# Shaping a nanobody against an HxlR family regulator

An arginine stands on a helix of our target, a bacterial transcriptional regulator of the HxlR family, and side chains from the loops and framework of a 120-residue nanobody gather around it. What company suits this arginine and its neighbours?

Target sequence: MKTFLHEGICPIRDILSRLGDKWSLLVLTTLYSNGTMRFNDIQRSLGDISQRMLTVTLRSLEADGLVHREVYPEVPPRVEYRLTDSGGI

Starting nanobody: QVQLQESGGGLVQPGGSLRLSCAASGSISSFKQMGWYRQDPGKGRELVALIIDDDFTRYAGSVKGRFTISRDNAKNTVYLEMSSLKPEDTAVYYCNAEKITRGGEEYVFWGQGTQVTVSS

The predicted pose of the binder on its target:
Amino acid sequence: MKTFLHEGICPIRDILSRLGDKWSLLVLTTLYSNGTMRFNDIQRSLGDISQRMLTVTLRSLEADGLVHREVYPEVPPRVEYRLTDSGGI
Amino acid sequence: QVQLQESGGGLVQPGGSLRLSCAASGSISSFKQMGWYRQDPGKGRELVALIIDDDFTRYAGSVKGRFTISRDNAKNTVYLEMSSLKPEDTAVYYCNAEKITRGGEEYVFWGQGTQVTVSS
Repeated sequence: MKTFLHEGICPIRDILSRLGDKWSLLVLTTLYSNGTMRFNDIQRSLGDISQRMLTVTLRSLEADGLVHREVYPEVPPRVEYRLTDSGGI
Repeated sequence: QVQLQESGGGLVQPGGSLRLSCAASGSISSFKQMGWYRQDPGKGRELVALIIDDDFTRYAGSVKGRFTISRDNAKNTVYLEMSSLKPEDTAVYYCNAEKITRGGEEYVFWGQGTQVTVSS
């Protein structure tokens, strides 16, 4: 929130309109605060999100270029999520 | 264990169309997430299109409006309809199937890839 308001940047409702829902914002802020995370870590951090909703949210953010999803070829595969360098801008 | 086999790639002129198919060696109904990725030489794979269950789709911004993903669980096949193709769509396209366990562990399966080349 505070980075949206310094130097007369756009109101928070404009940012939420671009992101499309509260879960997108919450996932982005969680990754910003914690860095690289796995699916379970994100879900526990958010608490009240279903597995399907988190999946849809992460994959939408990946498609939009805001989140990077890395698959490491381990057994079982390790999958991690982080913000892109620009935060998707 | 699932094996994924892509087909339908090839050479096409700008503005052309292709249909990619991804046939699975077993049932795909248990895989909630299926998708198409593409890879340029020297870069990582990037998401092109995703379908979750039978009804939730997402597309990379660069292909939105031009590409359509679909799945046919009876045929164990996922499709990518590509239209209005551009030279920047040239890449190896990989089919992908994923599932997540109740405990939140992700399993990922890939095909071998199919080349799409858009060139005059």

Everything said here about structure and binding comes from computed predictions, not measurements. Numbering runs sequentially along each chain rather than by an antibody scheme. Every swap is in the binder, and each mutant is compared with its parent, the best design so far.

## E98D

Glu98, in the binder's CDR3 loop, forms salt bridges with target Arg59 and Arg69. Briefly, what does shortening it to aspartate do for binding?

Result: It improves predicted binding, and this mutant becomes the parent. Asp98 keeps the bridges, while binder Tyr37 gains a hydrogen bond to target Glu62. The shorter acid may let the surfaces settle together more comfortably.

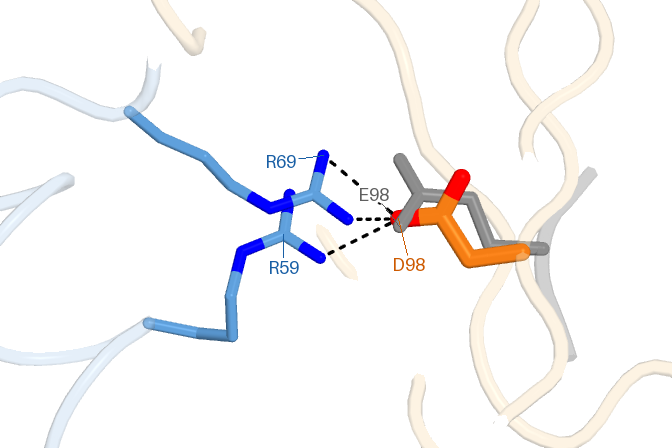
E98D beside target Arg59 and Arg69, with the old side chain gray, the new one orange and target residues blue. These views use one predicted model apiece and draw its polar contacts as dashes; the discussion ignores those that don't recur across predictions.

## D55G/R58A

In CDR2, Asp55 pairs with target Arg52, and Arg58 hydrogen-bonds to target Ser60. True or false: D55G/R58A binds less tightly than the parent.

Result: False; predicted binding is roughly equal, and the parent stays. Those contacts go, as does binder Asp53's bridge, but binder Asp54 takes up target Arg52. The loop's acids seem able to cover for one another.

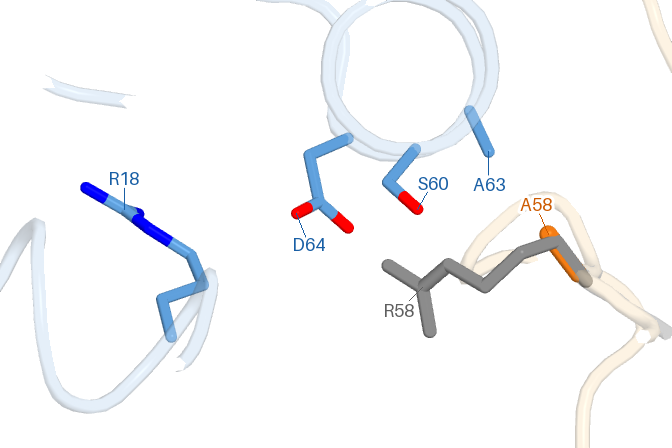
R58A near target Ser60, Ala63 and Asp64.

## I52R/D53V

Consider I52R/D53V in CDR2, where Ile52 rests against target Val56 and Asp53 pairs with target Arg52. Does it raise, lower or preserve binding?

Result: It lowers predicted binding sharply, and the nanobody cannot be placed reliably. Adding a positive charge and removing an acid near target Arg52 plausibly causes repulsion, though we cannot divide the blame.

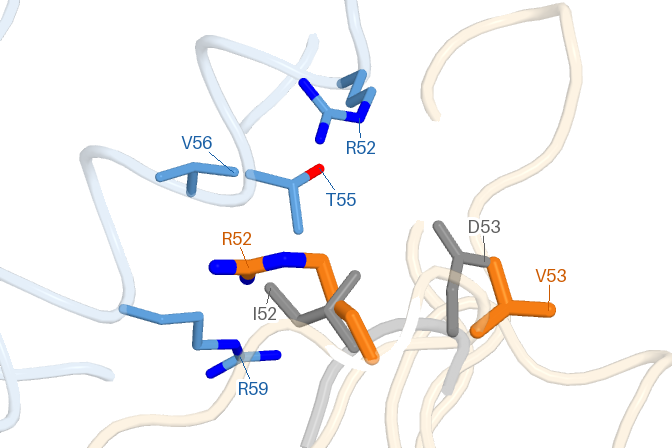
I52R/D53V with target Arg52, Thr55, Val56 and Arg59.

## Y107A/V108I

In CDR3, Tyr107 lies against target Pro76, and Val108 against target Val71. Is Y107A/V108I harmful or helpful to the complex?

Result: Harmful, in the prediction. Ile108 keeps Val71 and reaches target Pro77, but Ala107 makes no lasting contact, and binder Glu106 no longer nestles against target Phe39 and Tyr81. This stretch of loop may have shifted.

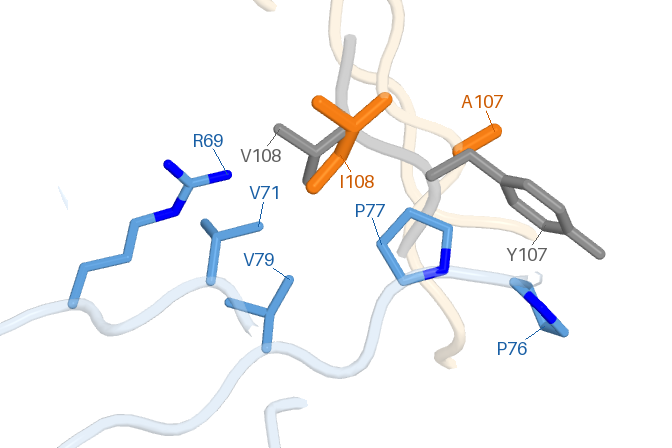
Y107A/V108I near target Val71, Pro76 and Pro77.

## I52G/G104R

Binder Ile52 touches target Val56, while Gly104 in CDR3 grazes target Phe39, Asn40 and Gln51. How does I52G/G104R affect the thermodynamic favourability of binding?

Result: It is predicted to fall steeply, with no dependable arrangement of the complex. Glycine may leave a gap at 52, arginine may crowd 104, or both.

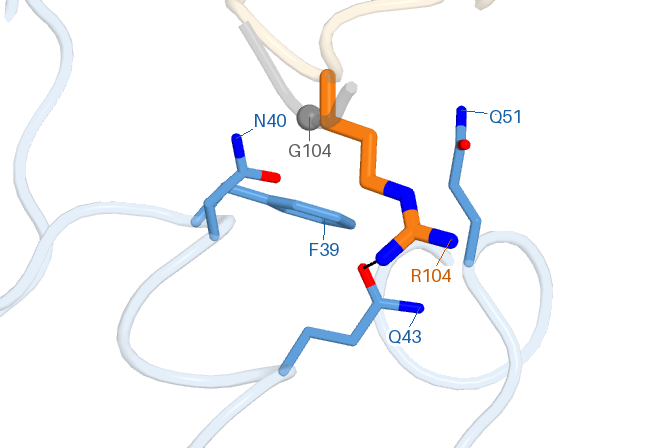
G104R among target Phe39, Asn40 and Gln51.

## Q33L/D98Y

Gln33 in CDR1 touches target Thr55 and hydrogen-bonds to target Arg59; binder Asp98 bridges target Arg59 and Arg69. In short, what does Q33L/D98Y do to binding?

Result: It badly impairs predicted binding, and no trustworthy placement emerges. The likely trouble is that the arginines lose polar partners and must accommodate a bulky ring.

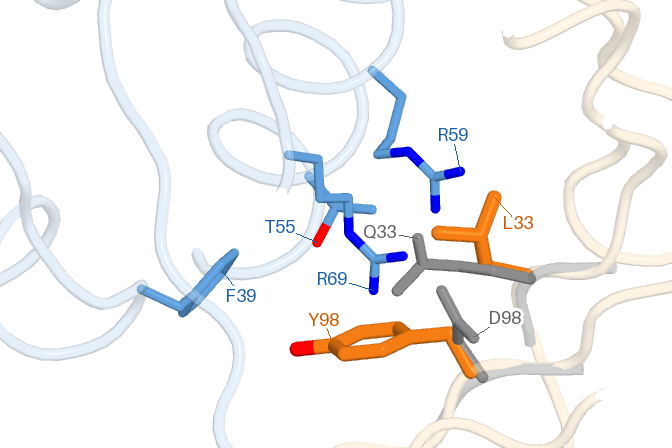
Q33L/D98Y laid onto the parent's pose, with target Phe39, Thr55, Arg59 and Arg69.

## F56Y/D98E

Phe56 in CDR2 leans on target Val56, and binder Asp98 holds target Arg59 and Arg69. True or false: F56Y/D98E binds less tightly than the parent.

Result: True, as modelled. The contact partners are unchanged and so explain little. Restoring glutamate undoes the earlier gain, which could suffice, though tyrosine's hydroxyl may contribute.

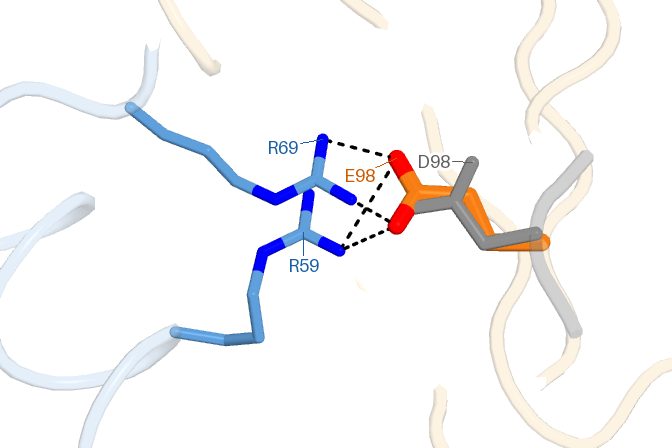
D98E beside target Arg59 and Arg69.

## G104A/Y107F

Take G104A/Y107F in CDR3, where Gly104 skims target Phe39, Asn40 and Gln51, and Tyr107 meets target Pro76. Is binding raised, lowered or preserved?

Result: Predicted binding is lowered. Phe107 keeps Pro76, and Ala104 presses against Phe39 and Asn40, but binder Gly103 loses its backbone hydrogen bond to Asn40. Even a methyl group may displace this turn.

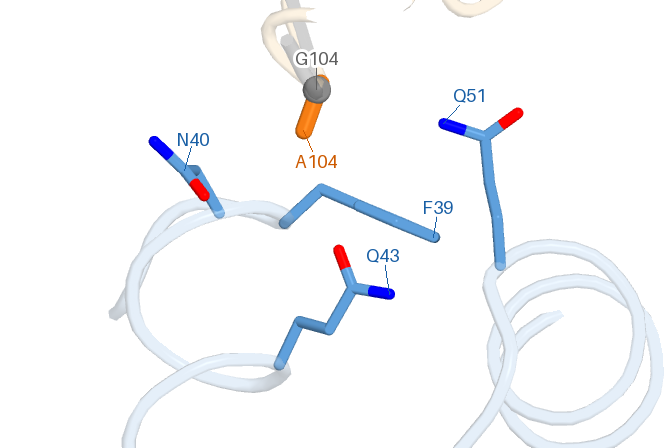
G104A among target Phe39, Asn40 and Gln51.

## Q33A/L50F

Binder Gln33 contacts target Thr55 and hydrogen-bonds to target Arg59, which Leu50 in CDR2 also touches. Does Q33A/L50F harm or help the complex?

Result: It is predicted to help, and both swaps enter the parent. Phe50 covers target Arg59 and Ser60, while Ala33 hardly reaches the target. Binder Leu47 now meets Arg59, and binder Lys32 and Ile100 meet Thr55, although binder Tyr37 loses its hydrogen bond to Arg59 and Ile100 leaves target Gln51. An aromatic face suits arginine's flat, charged group, and alanine may make room.

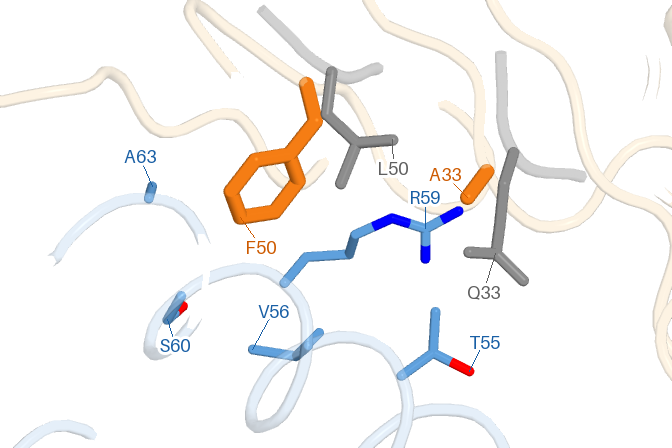
Q33A/L50F with target Thr55, Arg59 and Ser60.

## R102K/Y107F

In this parent's CDR3, Arg102 makes a backbone hydrogen bond to target Gln51, and Tyr107 rests on target Pro77. What happens to the favourability of binding with R102K/Y107F?

Result: It is essentially unaffected in the prediction, so the parent stays. Lys102 keeps the bond, and Phe107 lies against target Pro76. Both swaps probably preserve the features in use: a backbone and a ring.

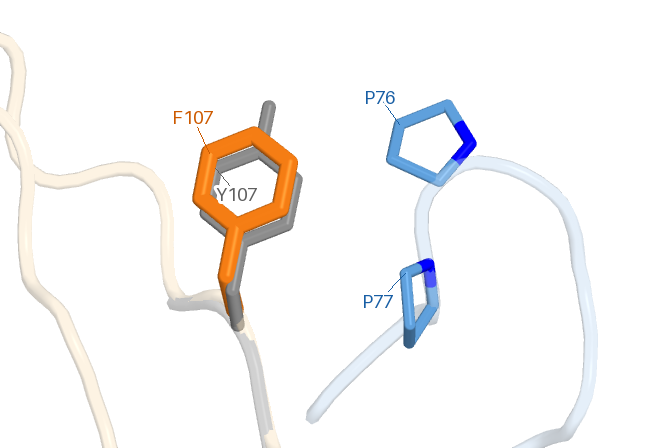
Y107F beside target Pro76 and Pro77.

## F56N/G103L

Binder Phe56 touches target Val56, and binder Gly103 makes a backbone hydrogen bond to target Asn40. Briefly, how does binding fare with F56N/G103L?

Result: Predicted binding is impaired. The contacts survive, leaving the cause unclear. Asparagine may cover valine poorly, or leucine may strain the glycine-rich turn.

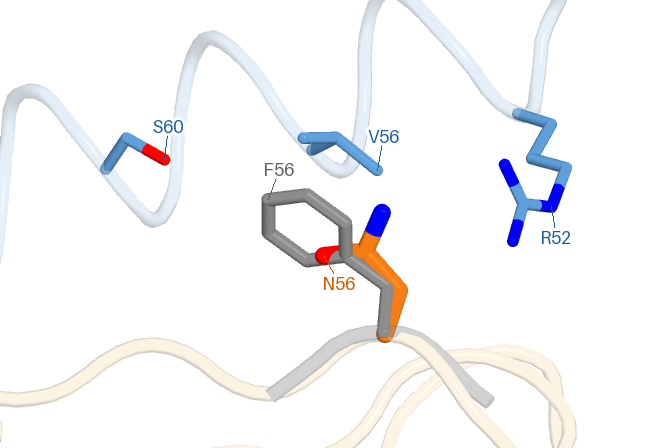
F56N near target Arg52, Val56 and Ser60.

## I52D

Binder Ile52 sits against target Thr55 and Val56. True or false: I52D binds less tightly than the parent.

Result: False; modelled binding is about equal, and the parent is retained. Asp52 still touches Val56 and bridges to target Arg52, which also trades binder Asp55 for Asp54. Binder Phe50 shifts from target Ser60 to Val56. The new charge pairing may repay the lost hydrophobic surface.

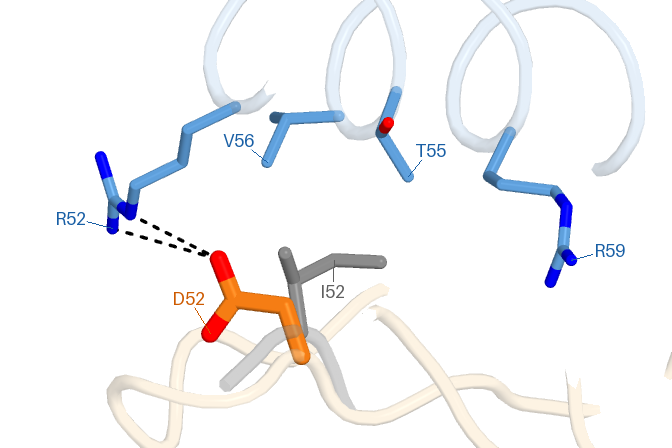
I52D with target Arg52, Thr55 and Val56.

## Y59D/E105D

Consider Y59D/E105D. Tyr59 in CDR2 has no persistent target contact, and Glu105 in CDR3 only brushes target Asn40. Does binding rise, fall or hold?

Result: Predicted binding rises, and this mutant becomes the parent. Asp59 merely grazes target Ala63, as Asp105 does Asn40. Nearby, however, framework Ala60 settles against Ala63, and framework Gly61 hydrogen-bonds to it, backbone to backbone, while binder Arg58 loses its bond to target Ser60. The benefit seems indirect, and neither swap can claim it alone.

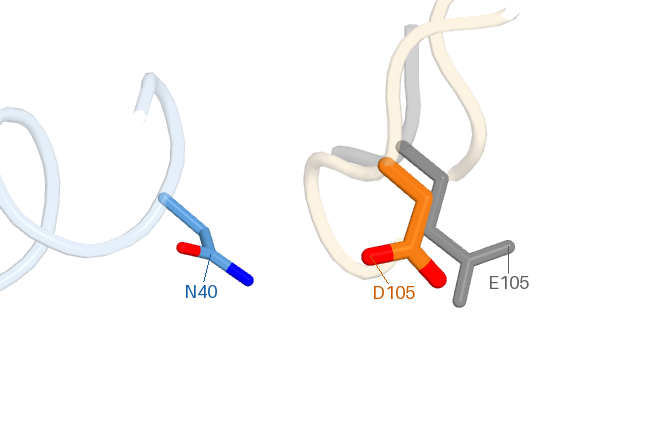
E105D beside target Asn40.

## K32S

Lys32 in CDR1 lies against target Thr55. Is K32S harmful or helpful?

Result: Neither; it is predicted to be roughly neutral, and the parent stands. Ser32 scarcely reaches Thr55, and binder Leu47 leaves target Arg59. New links, from binder Tyr37 to target Arg69 and binder Glu106 to Arg59, may compensate.

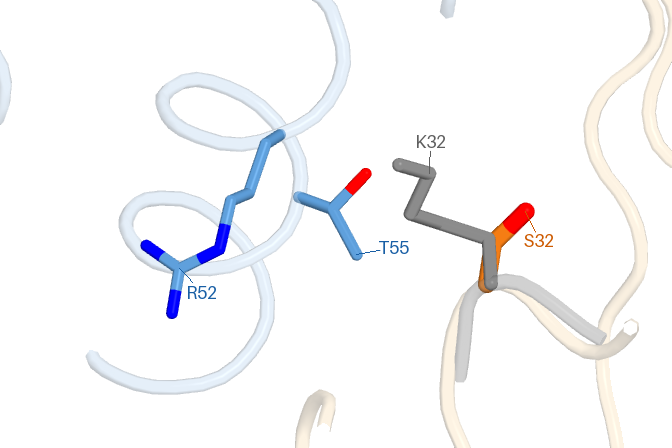
K32S near target Arg52 and Thr55.

## A33K/D98E

Binder Ala33 lightly touches target Thr55 and Arg59, while binder Asp98 pairs with target Arg59 and Arg69. How does the favourability of binding respond to A33K/D98E?

Result: It drops greatly in the prediction. Glu98 keeps the bridges and binder Glu106 adds one to Arg59, but Lys33 puts a positive charge against that arginine. Binder Leu47 and Ile52 also lose contacts with the helix. Repulsion probably compounds the cost of the longer acid.

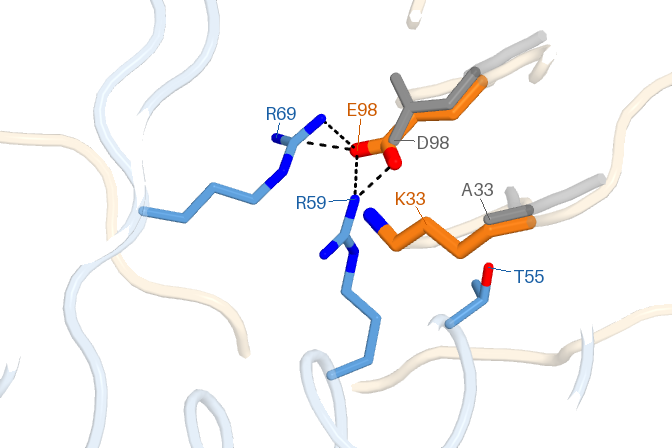
A33K/D98E with target Thr55, Arg59 and Arg69.

## K32I/F50L

Binder Lys32 contacts target Thr55, and binder Phe50 covers target Arg59 and Ser60. True or false: K32I/F50L binds less tightly than the parent.

Result: True, by prediction. Ile32 keeps Thr55, but Leu50 reaches only Arg59. Binder Leu47 loses Arg59 and binder Ile100 loses Thr55. New hydrogen bonds to Arg59 from binder Tyr37 and Asn96 apparently cannot make up for the looser fit.

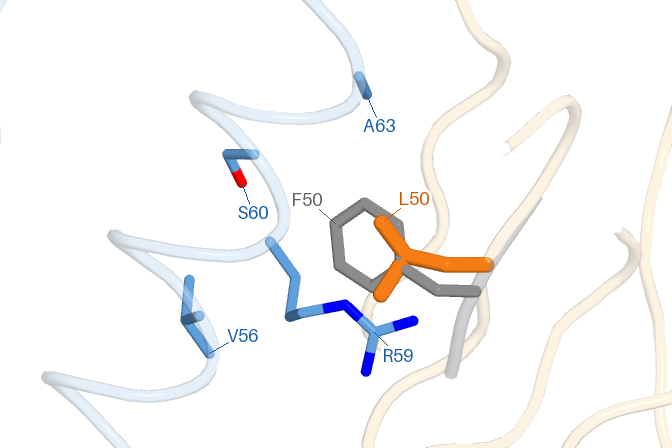
F50L near target Val56, Arg59, Ser60 and Ala63.

## F50L

Now consider F50L alone, replacing the ring that lies over target Arg59 and Ser60. Does it raise, lower or preserve binding?

Result: It lowers computed binding. Leu50 misses Ser60 and binder Leu47 loses Arg59, although binder Tyr37 and Ile52 gain contacts with that arginine. This isolates phenylalanine's contribution, which probably comes from its broad, flat face.

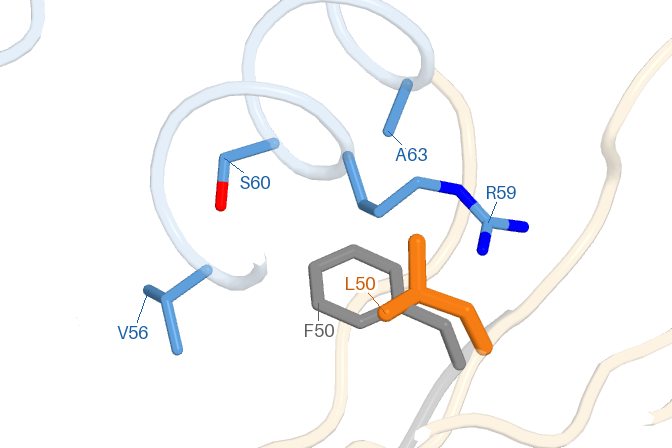
F50L beside target Arg59 and Ser60.

## K32T/F50L

Binder Lys32 meets target Thr55, and binder Phe50 spans target Arg59 and Ser60. Does K32T/F50L hurt or help the complex?

Result: It is predicted to hurt. Thr32 keeps Thr55 and binder Tyr37 bonds to Arg59, but Leu50 misses Ser60, and binder Leu47 and Ile100 lose Arg59 and Thr55 respectively. Since F50L alone is unfavourable, the missing ring is the simplest explanation.

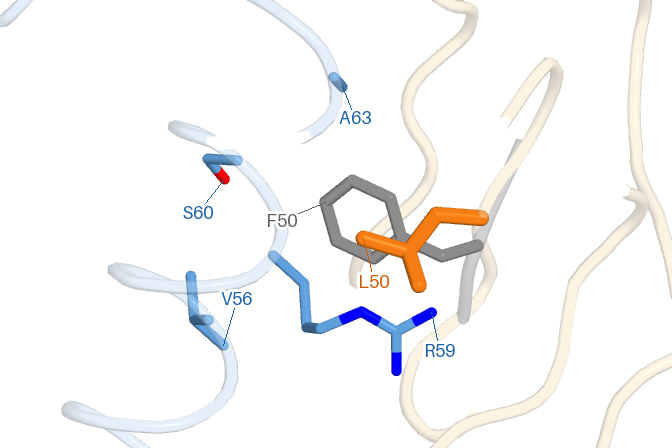
F50L with target Val56, Arg59, Ser60 and Ala63.

## What this target wants

The best design carries Q33A/L50F/Y59D/E98D/E105D. It is predicted to bind far better than the starting nanobody, with a confidently modelled interface.

Final sequence: QVQLQESGGGLVQPGGSLRLSCAASGSISSFKAMGWYRQDPGKGRELVAFIIDDDFTRDAGSVKGRFTISRDNAKNTVYLEMSSLKPEDTAVYYCNADKITRGGDEYVFWGQGTQVTVSS

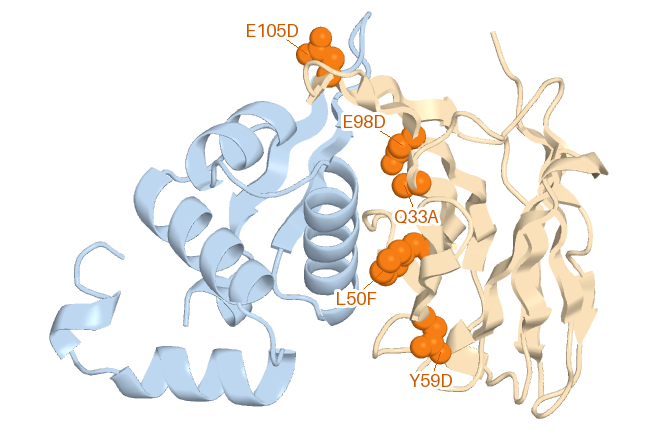
The final complex, with the target pale blue, the binder pale orange and the changed side chains as orange spheres.

So what company suits target Arg59? The predictions favour the short acid Asp98, shared with target Arg69, and the aromatic Phe50, accompanied by a small Ala33. Target Arg52 draws CDR2 acids, whose exact positions seem negotiable. Over target Val56, binder position 52 accepts isoleucine or aspartate, and phenylalanine remains the best-supported choice at binder position 56. Farther along, binder Tyr37 meets target Glu62, binder Leu47, Ala60 and Gly61 meet target Ala63, and binder Arg58 pairs with target Asp64. Aspartates at binder positions 59 and 105 are favoured as a pair.

In CDR3, the predictions favour keeping Gly103 and Gly104 in the turn whose backbone engages target Asn40 and Gln51, and a ring at 107 beside the target's prolines, though this evidence comes from paired swaps. Binder Ile100 and Glu106 both meet target Phe39, but their alternatives are untested.

The predictions argue against lengthening or removing the acid at binder position 98 and against giving up the ring at 50. They also caution against bulk in the glycine turn, and against positive charge at binder positions 33 or 52, close to the target's own arginines.